# Nanobody substitutions against a bacterial cupin protein

The target is a bacterial (S)-ureidoglycine aminohydrolase cupin domain-containing protein.

Target sequence: MNISSIIPIGREGRTAFVPPLDSYQILSDSWIEQEFHSLRTRSSQVTVGYWTGEPGRVRIEPWPYTEVCVIKAGRVAVVDSDGRQREFGPGDSFIVPKGFVGEWVTLEPAAKVFIAVE

Starting nanobody, numbered sequentially along the chain: EVQLVESGGGLVQPGGSLRLSCAASGFTSSNYAMAWFRQAPGKEREFVAESINEKRIGYGASVVGRFTMSRDDSKNTVYLQMNSLRAEDTAVYYCAANENGDVNYEYDYWGQGTLVTVSS

Computed backbone of the complex, before any changes:
Amino acid sequence: MNISSIIPIGREGRTAFVPPLDSYQILSDSWIEQEFHSLRTRSSQVTVGYWTGEPGRVRIEPWPYTEVCVIKAGRVAVVDSDGRQREFGPGDSFIVPKGFVGEWVTLEPAAKVFIAVE
Amino acid sequence: EVQLVESGGGLVQPGGSLRLSCAASGFTSSNYAMAWFRQAPGKEREFVAESINEKRIGYGASVVGRFTMSRDDSKNTVYLQMNSLRAEDTAVYYCAANENGDVNYEYDYWGQGTLVTVSS
């Protein structure tokens, strides 16, 4: 194994993968997001990628995987079922555990590195 | 030997619907990411849809909301339900398969394609 085995995480040279619109309850006027996958394990239980999104809000019941998020640009928030929220911006890292019920809010045009663990 | 055979293409009017099928043989489709691509005359091949596994499906931006991909692993078959068809959806549609874990992002197996023509 050599340097050619090192995989950058980003959108360059990767297919834009858009989740189905019925994956969530869309609470905003629109919902726009793209994923760019850098790695999928052979079992497909782990996906590593880059995400971009436009301002919007969705309800997710429940998060279908544990998701590590590292915010690269913009601001986002996660809102629990009681309406309490945490906001995150560039350089912040956080984990949404599998089974979490709540909302994802893209507050301004945003980007993140993500790891989805099913 | 892995084979992918598409079917269901044809001529349809704008606003109409078609359902494409891709029958897989030589492997269990559930162990593979299965995808649809399309190529219009004179254009580069375009990503349409991918089912990474039962739970992870995604689409190209130009078709999201109009096309639905599904799997029937009991028949080793994937489907593409195409609704609200437009003239720009005219293309040869290809089924492709990639064993999960391939970091090169190239699909290992391709079908011969099925032609979809959207015209009044």

Nothing here has been measured: every structure and outcome is a computed prediction.

## Trial 1: R56E, G58V, V103R

Q: How do R56E, G58V and V103R alter the nanobody's interaction with the target?

A: The predicted interaction is greatly diminished, with no reliable bound structure. In the starting design, Arg56 in CDR2 forms salt bridges with target Glu35 and Glu118, which a glutamate would probably repel. Valine also adds bulk near target Phe17, and arginine replaces CDR3's hydrophobic contact with target Leu39. The starting design stays.

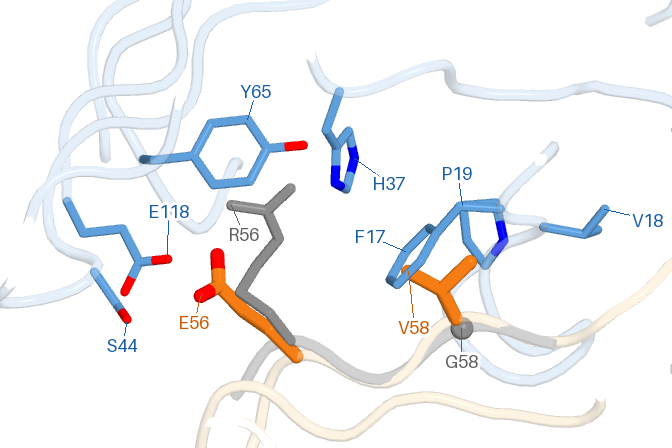
R56E and G58V near target Phe17 and Glu118, with the variant laid onto the earlier pose (old side chains gray, new ones orange, target residues blue). Here and below, any dashes link polar atoms that lie close in one sampled model; the text counts only contacts that most of the models share.

## Trial 2: E50W, N100D, V103Y

Q: Do E50W, N100D and V103Y weaken binding?

A: Yes, predicted binding is far weaker, and the variant finds no dependable placement. Bulky, neutral tryptophan cannot reproduce the salt bridge from CDR2's Glu50 to target Arg40. That is a plausible cause, although the accompanying CDR3 substitutions may contribute. The starting design stays.

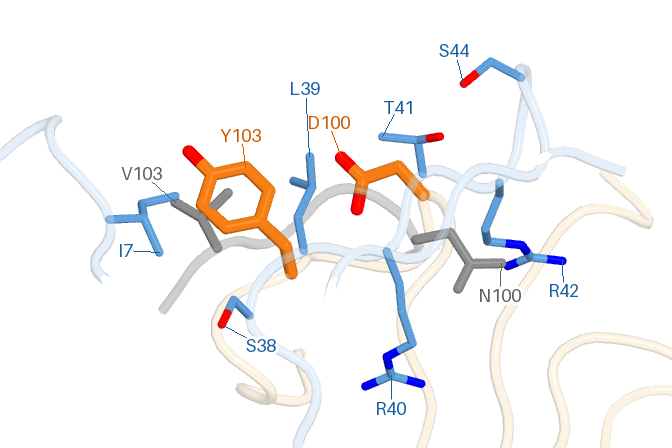
V103Y and N100D with target Leu39, Arg42 and Ser44.

## Trial 3: D102E, N104P, Y105D

Q: How do D102E, N104P and Y105D in CDR3 alter the way the binder recognises the target?

A: Predicted recognition improves. These positions previously offered little contact. Now Glu102 lies along target Arg40 to Arg42 and hydrogen-bonds to the Arg42 backbone. Pro104 rests against the target strand from His37 to Arg40, and its ring may steady the loop. Asp105 hydrogen-bonds to target Thr15, including its backbone. All three substitutions are carried forward and share the credit.

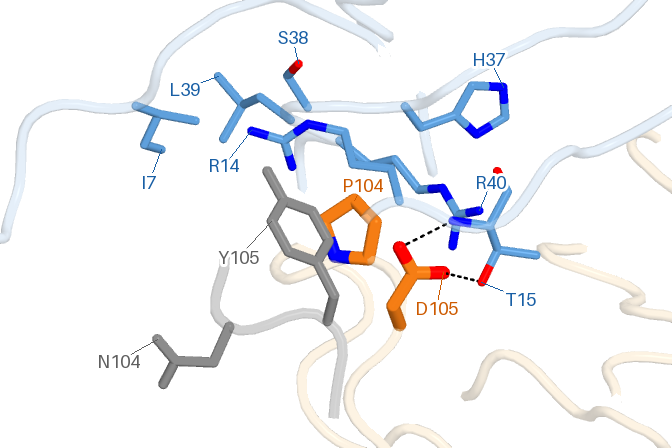
Y105D and N104P with target Thr15 and His37 to Arg40.

## Trial 4: Y59L, E102W, P104I

Q: Is it correct to say that the Y59L, E102W, P104I variant outperforms the best design so far?

A: Incorrect; it is predicted to underperform badly, and is dropped. Trp102 touches target Leu39 but gives up glutamate's hydrogen bond to target Arg42. Yet Ile104 meets the same strand as proline, and Leu59 in CDR2 keeps tyrosine's backbone hydrogen bond with target Val18 and its contact with Pro20. The contacts only partly explain so large a loss.

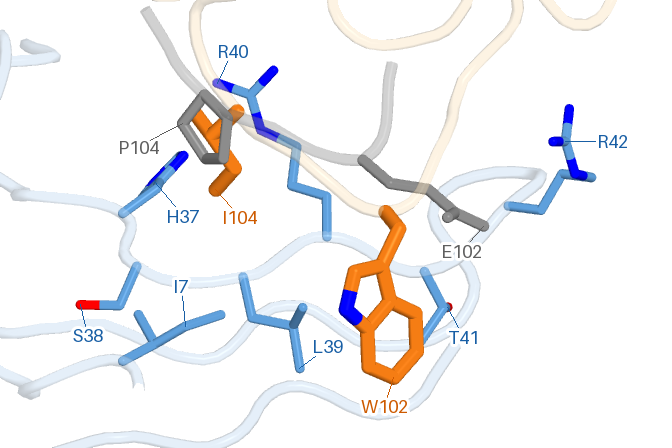
E102W and P104I beside target His37 to Arg42.

## Trial 5: Y59R, E102K, D105S

Q: True or false: Y59R, E102K and D105S change binding very little.

A: False; predicted binding deteriorates sharply, leaving no trustworthy complex. Both CDR3 substitutions remove negative charge near target Arg14, Arg40 and Arg42, and lysine could be repelled there. Arginine also replaces the ring resting on target Pro20. None is kept.

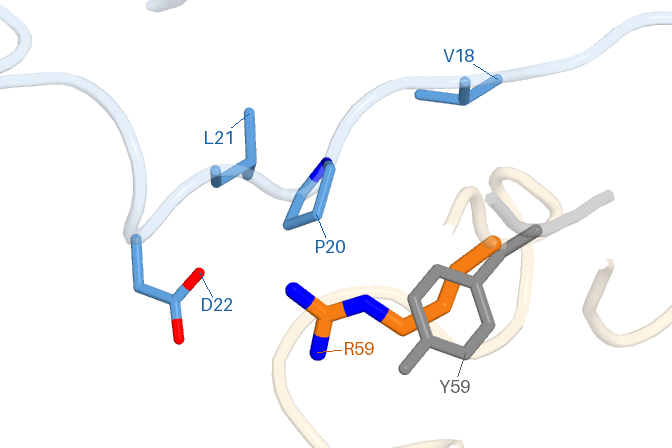
Y59R with target Val18, Pro20 and Leu21.

## Trial 6: I57K, V103D, E106D

Q: Say we introduce I57K, V103D and E106D. Gain, loss, or no real change?

A: A predicted gain. Lys57 in CDR2 settles against target Pro20, which isoleucine only grazed. Asp103 just brushes target Arg14 and Asp106 makes no lasting contact, but the binder's Asp105 gains a salt bridge to Arg14. This may help offset losses elsewhere, including the binder's Arg56 bridge to target Glu35 and much of Glu102's contact. All three are carried forward into the best design so far.

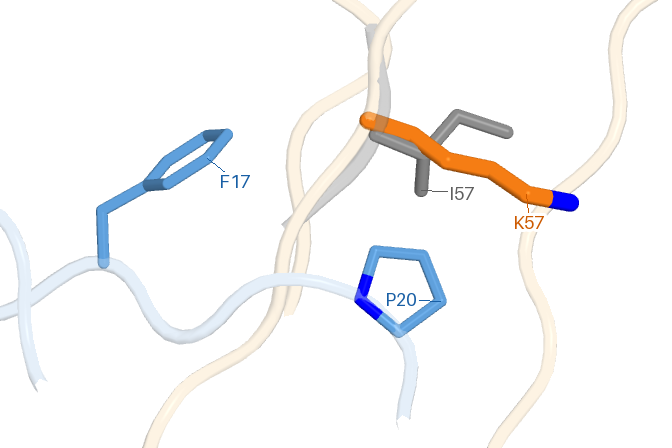
I57K with target Phe17 and Pro20.

## Trial 7: Y59R, G101A, E102D

Q: How do Y59R, G101A and E102D alter the interaction?

A: The modelled interaction is much diminished. Arg59 keeps the backbone bond with target Val18, but both it and the binder's Lys57 lose hold of target Pro20. Ala101 gains a backbone hydrogen bond with target Arg40, apparently too little to compensate, while Asp102 stays peripheral. The variant is dropped.

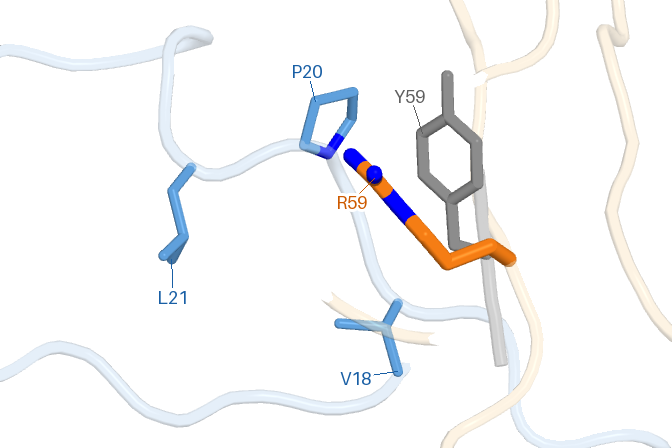
Y59R beside target Val18 and Pro20.

## Trial 8: G58T, Y59W, D105S

Q: Do G58T, Y59W and D105S weaken binding?

A: Yes, the prediction is far poorer and yields no reliable arrangement. Threonine and tryptophan enlarge CDR2 where it runs beside target Phe17 to Pro20, possibly crowding it. Serine also lacks the charge that paired Asp105 with target Arg14. None is kept.

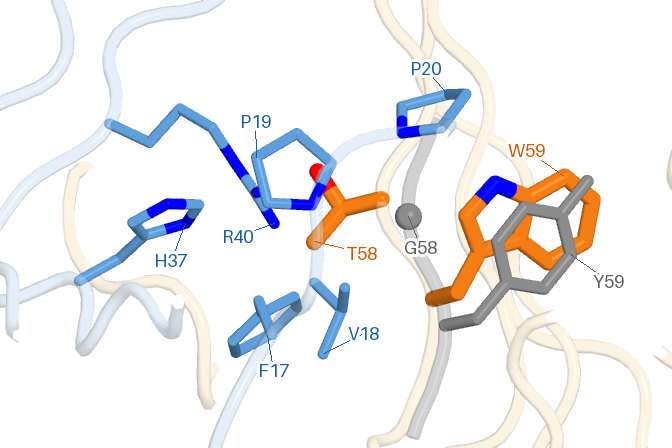
Y59W and G58T with target Phe17 to Pro20.

## Trial 9: I52V, K57S, G58D

Q: How do I52V, K57S and G58D in CDR2 alter recognition?

A: Predicted recognition worsens greatly. The shorter Val52 still reaches target Arg40 but loses Phe17, and Ser57 scarcely meets target Pro20. Asp58 touches Phe17 but brings negative charge close to target Glu35, a likely repulsion. The binder's Arg56 also loses its bonds to target Thr47 and Glu118. The variant is dropped.

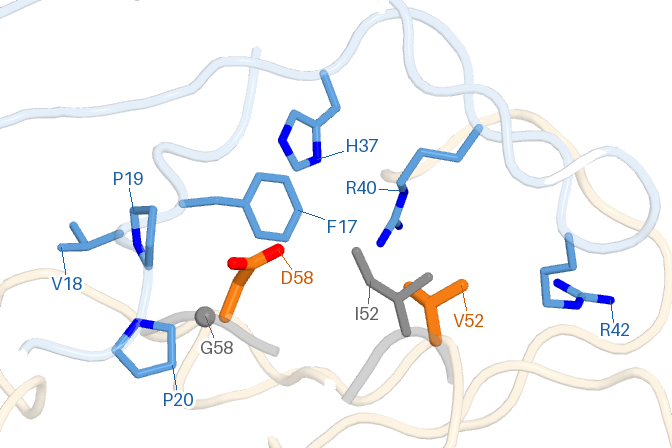
G58D and I52V with target Phe17 and Arg40.

## Trial 10: E102D, D103V, P104N

Q: Does the E102D, D103V, P104N variant outperform the best design so far?

A: No; it is predicted to underperform by a wide margin. The CDR3 contacts change hands. Val103 takes over target His37 to Arg40, while Asn104 is left almost free. Asp102 pairs with target Arg14, and the binder's Asp105 loses that salt bridge. Perhaps proline held the loop in a more favorable register. The earlier loop stays.

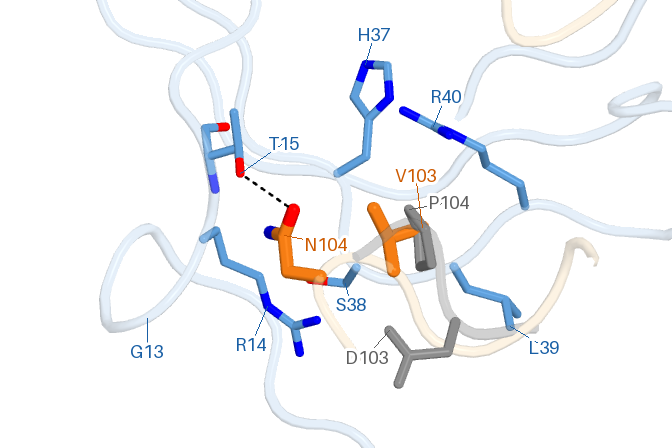
D103V and P104N with target Arg14 and His37 to Arg40.

## Trial 11: I52Q, E99Y, N100W

Q: True or false: I52Q, E99Y and N100W change binding very little.

A: False; predicted binding deteriorates. Gln52 trades hydrophobic contact with target Phe17 for a hydrogen bond to Ser44. In CDR3, Tyr99 hydrogen-bonds to target Arg42 but cannot supply glutamate's salt bridge, while Trp100 leans against target Arg42 and Ser43. The new contacts seem not to repay the lost ones, and none of these substitutions is kept.

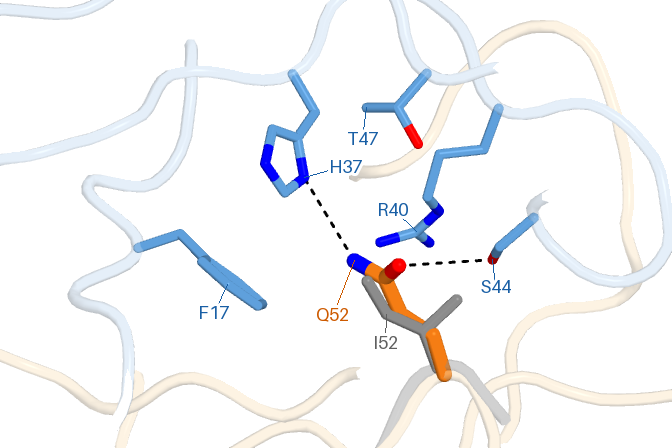
I52Q with target Phe17, Arg40 and Ser44.

## Trial 12: I52V, G58L, Y59V

Q: Say we introduce I52V, G58L and Y59V. Gain, loss, or no real change?

A: A large predicted loss. Val52 again misses target Phe17, although Leu58 now lies against that ring and Pro19. Val59 keeps the backbone bond with target Val18, but neither it nor the binder's Lys57 holds target Pro20. Filling the space beside Gly58 may displace its neighbours. The variant is dropped.

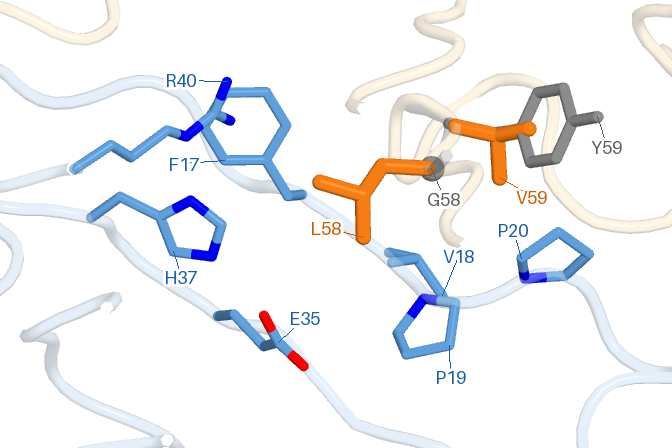
G58L and Y59V with target Phe17 to Pro20.

## Trial 13: Y59Q, G101F, D105Y

Q: How do Y59Q, G101F and D105Y alter the interaction?

A: The predicted interaction is diminished. Phe101 gains a backbone bond with target Arg40 and contact with Thr41 and Arg42. However, Gln59 loses target Pro20, and Tyr105 merely rests against target Thr15, giving up aspartate's hydrogen bond there and its bridge to Arg14. These losses probably dominate. None is kept.

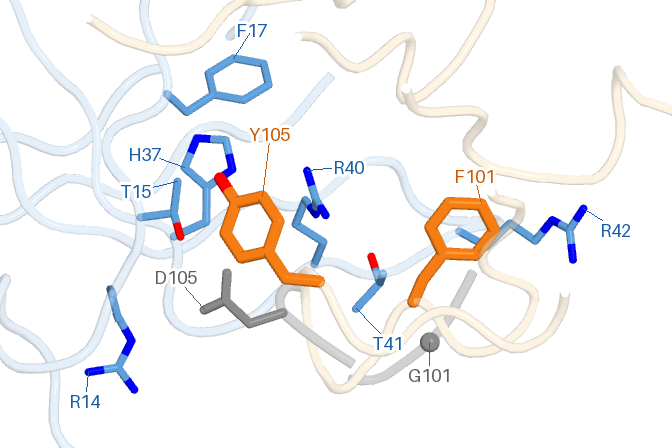
D105Y and G101F with target Arg14, Thr15 and Arg40 to Arg42.

## Trial 14: R56L, G58V, Y59W

Q: Do R56L, G58V and Y59W weaken binding?

A: Yes, predicted binding falls steeply, with no credible docking. Leucine can make neither Arg56's salt bridge to target Glu118 nor its hydrogen bond to Thr47. Valine and tryptophan may also crowd the target's Phe17 to Pro20 loop. The variant is dropped.

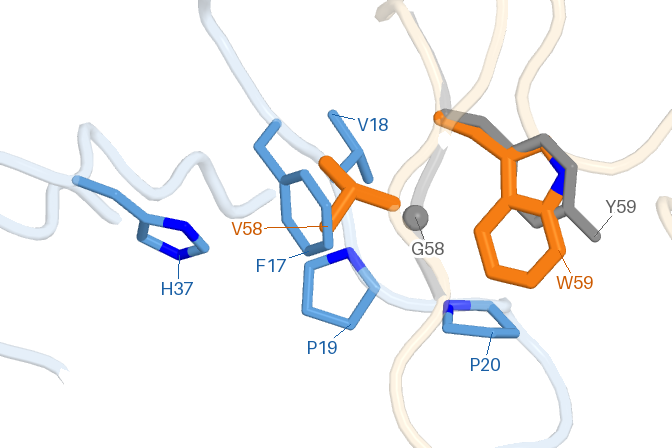
Y59W and G58V near target Phe17 to Pro20, with the variant laid onto the earlier pose.

## Trial 15: I52L, E102D, D105E

Q: How do I52L, E102D and D105E alter recognition?

A: Predicted recognition is about the same. Leu52 preserves contact with target Phe17 and Arg40 and adds Ser44, while Asp102 remains marginal. Glu105 still hydrogen-bonds to target Thr15 and touches Arg14, though without the salt bridge. Elsewhere, new hydrogen bonds from the binder's Asn53 may be offset by its Lys55 approaching target Lys98. The best design so far stays.

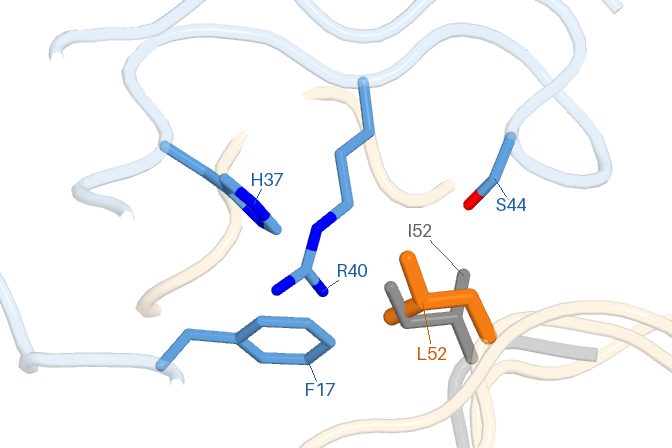
I52L with target Phe17, Arg40 and Ser44.

## Trial 16: Y59R, G101L, P104I

Q: Is it correct that the Y59R, G101L, P104I variant outperforms the best design so far?

A: Incorrect; it is predicted to do far worse, and its placement is uncertain. The tyrosine ring against target Pro20 is gone. Replacing both glycine and proline could also reshape CDR3 along target His37 to Arg42. None is kept.

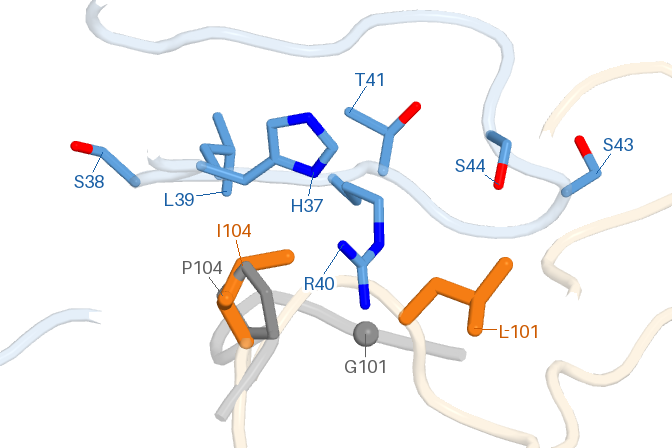
P104I and G101L with target His37 to Thr41.

## Trial 17: N100W, G101E, D105H

Q: True or false: N100W, G101E and D105H change binding very little.

A: False; modelled binding deteriorates. Trp100 gains contact with target Arg42 to Ser44, but Glu101 only skims target Arg40 and Arg42, forming no salt bridge. His105 touches target Thr15 without aspartate's hydrogen bond or its bridge to Arg14, a likely cost. The variant is dropped.

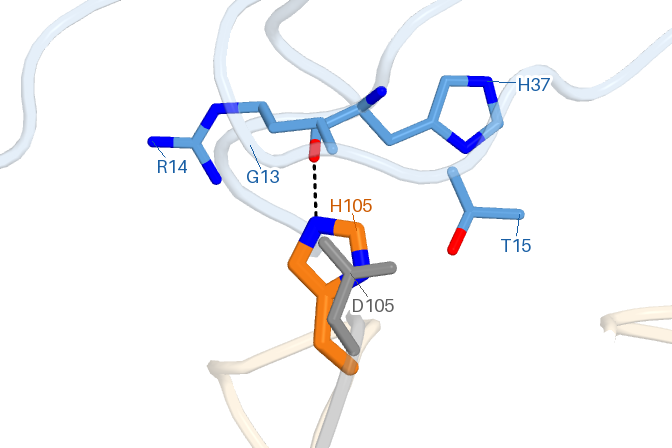
D105H with target Arg14 and Thr15.

## The final design

The best design overall comes from trial 6 and carries I57K, D102E, V103D, N104P, Y105D and E106D. It is predicted to bind far better than the starting nanobody, with a confidently modelled interface.

Final sequence: EVQLVESGGGLVQPGGSLRLSCAASGFTSSNYAMAWFRQAPGKEREFVAESINEKRKGYGASVVGRFTMSRDDSKNTVYLQMNSLRAEDTAVYYCAANENGEDPDDYDYWGQGTLVTVSS

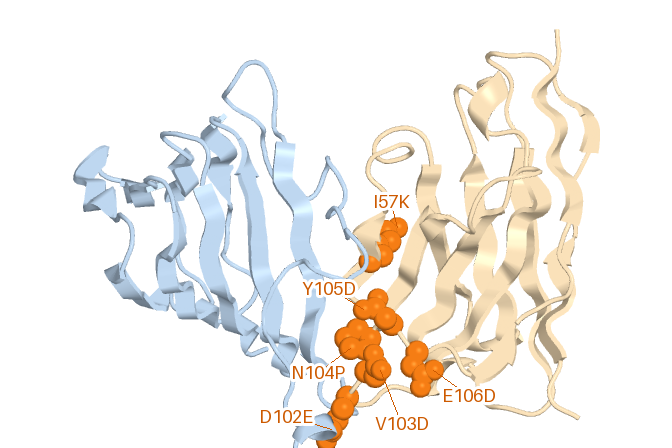
The final complex, with the target pale blue, the binder pale orange and side chains that differ from the start as orange spheres.

## What this target wants from a binder

Because substitutions always came in groups, preferences at individual positions are inferences. The predictions favor complementary charges: binder Glu50 for target Arg40, Glu99 for target Arg42, and Arg56 for target Glu118. At binder position 105 they favor an acidic side chain that hydrogen-bonds to target Thr15 beside Arg14.

They also favor close nonpolar contact. Binder position 52 suits isoleucine or leucine, which reach target Phe17, and Pro104 fits the target's His37 to Arg40 strand. Binder Tyr59 pairs with the backbone of target Val18 and joins Lys57 against target Pro20. The framework's Phe47 and Val64, never varied, cover target Thr15, Phe17, Val18 and Leu21.

The predictions argue against removing those charges, shortening Ile52, or replacing Gly58, Tyr59, Gly101 or Pro104. Large aromatic side chains in CDR3 often add contacts, yet every variant that introduces one is predicted to bind less well.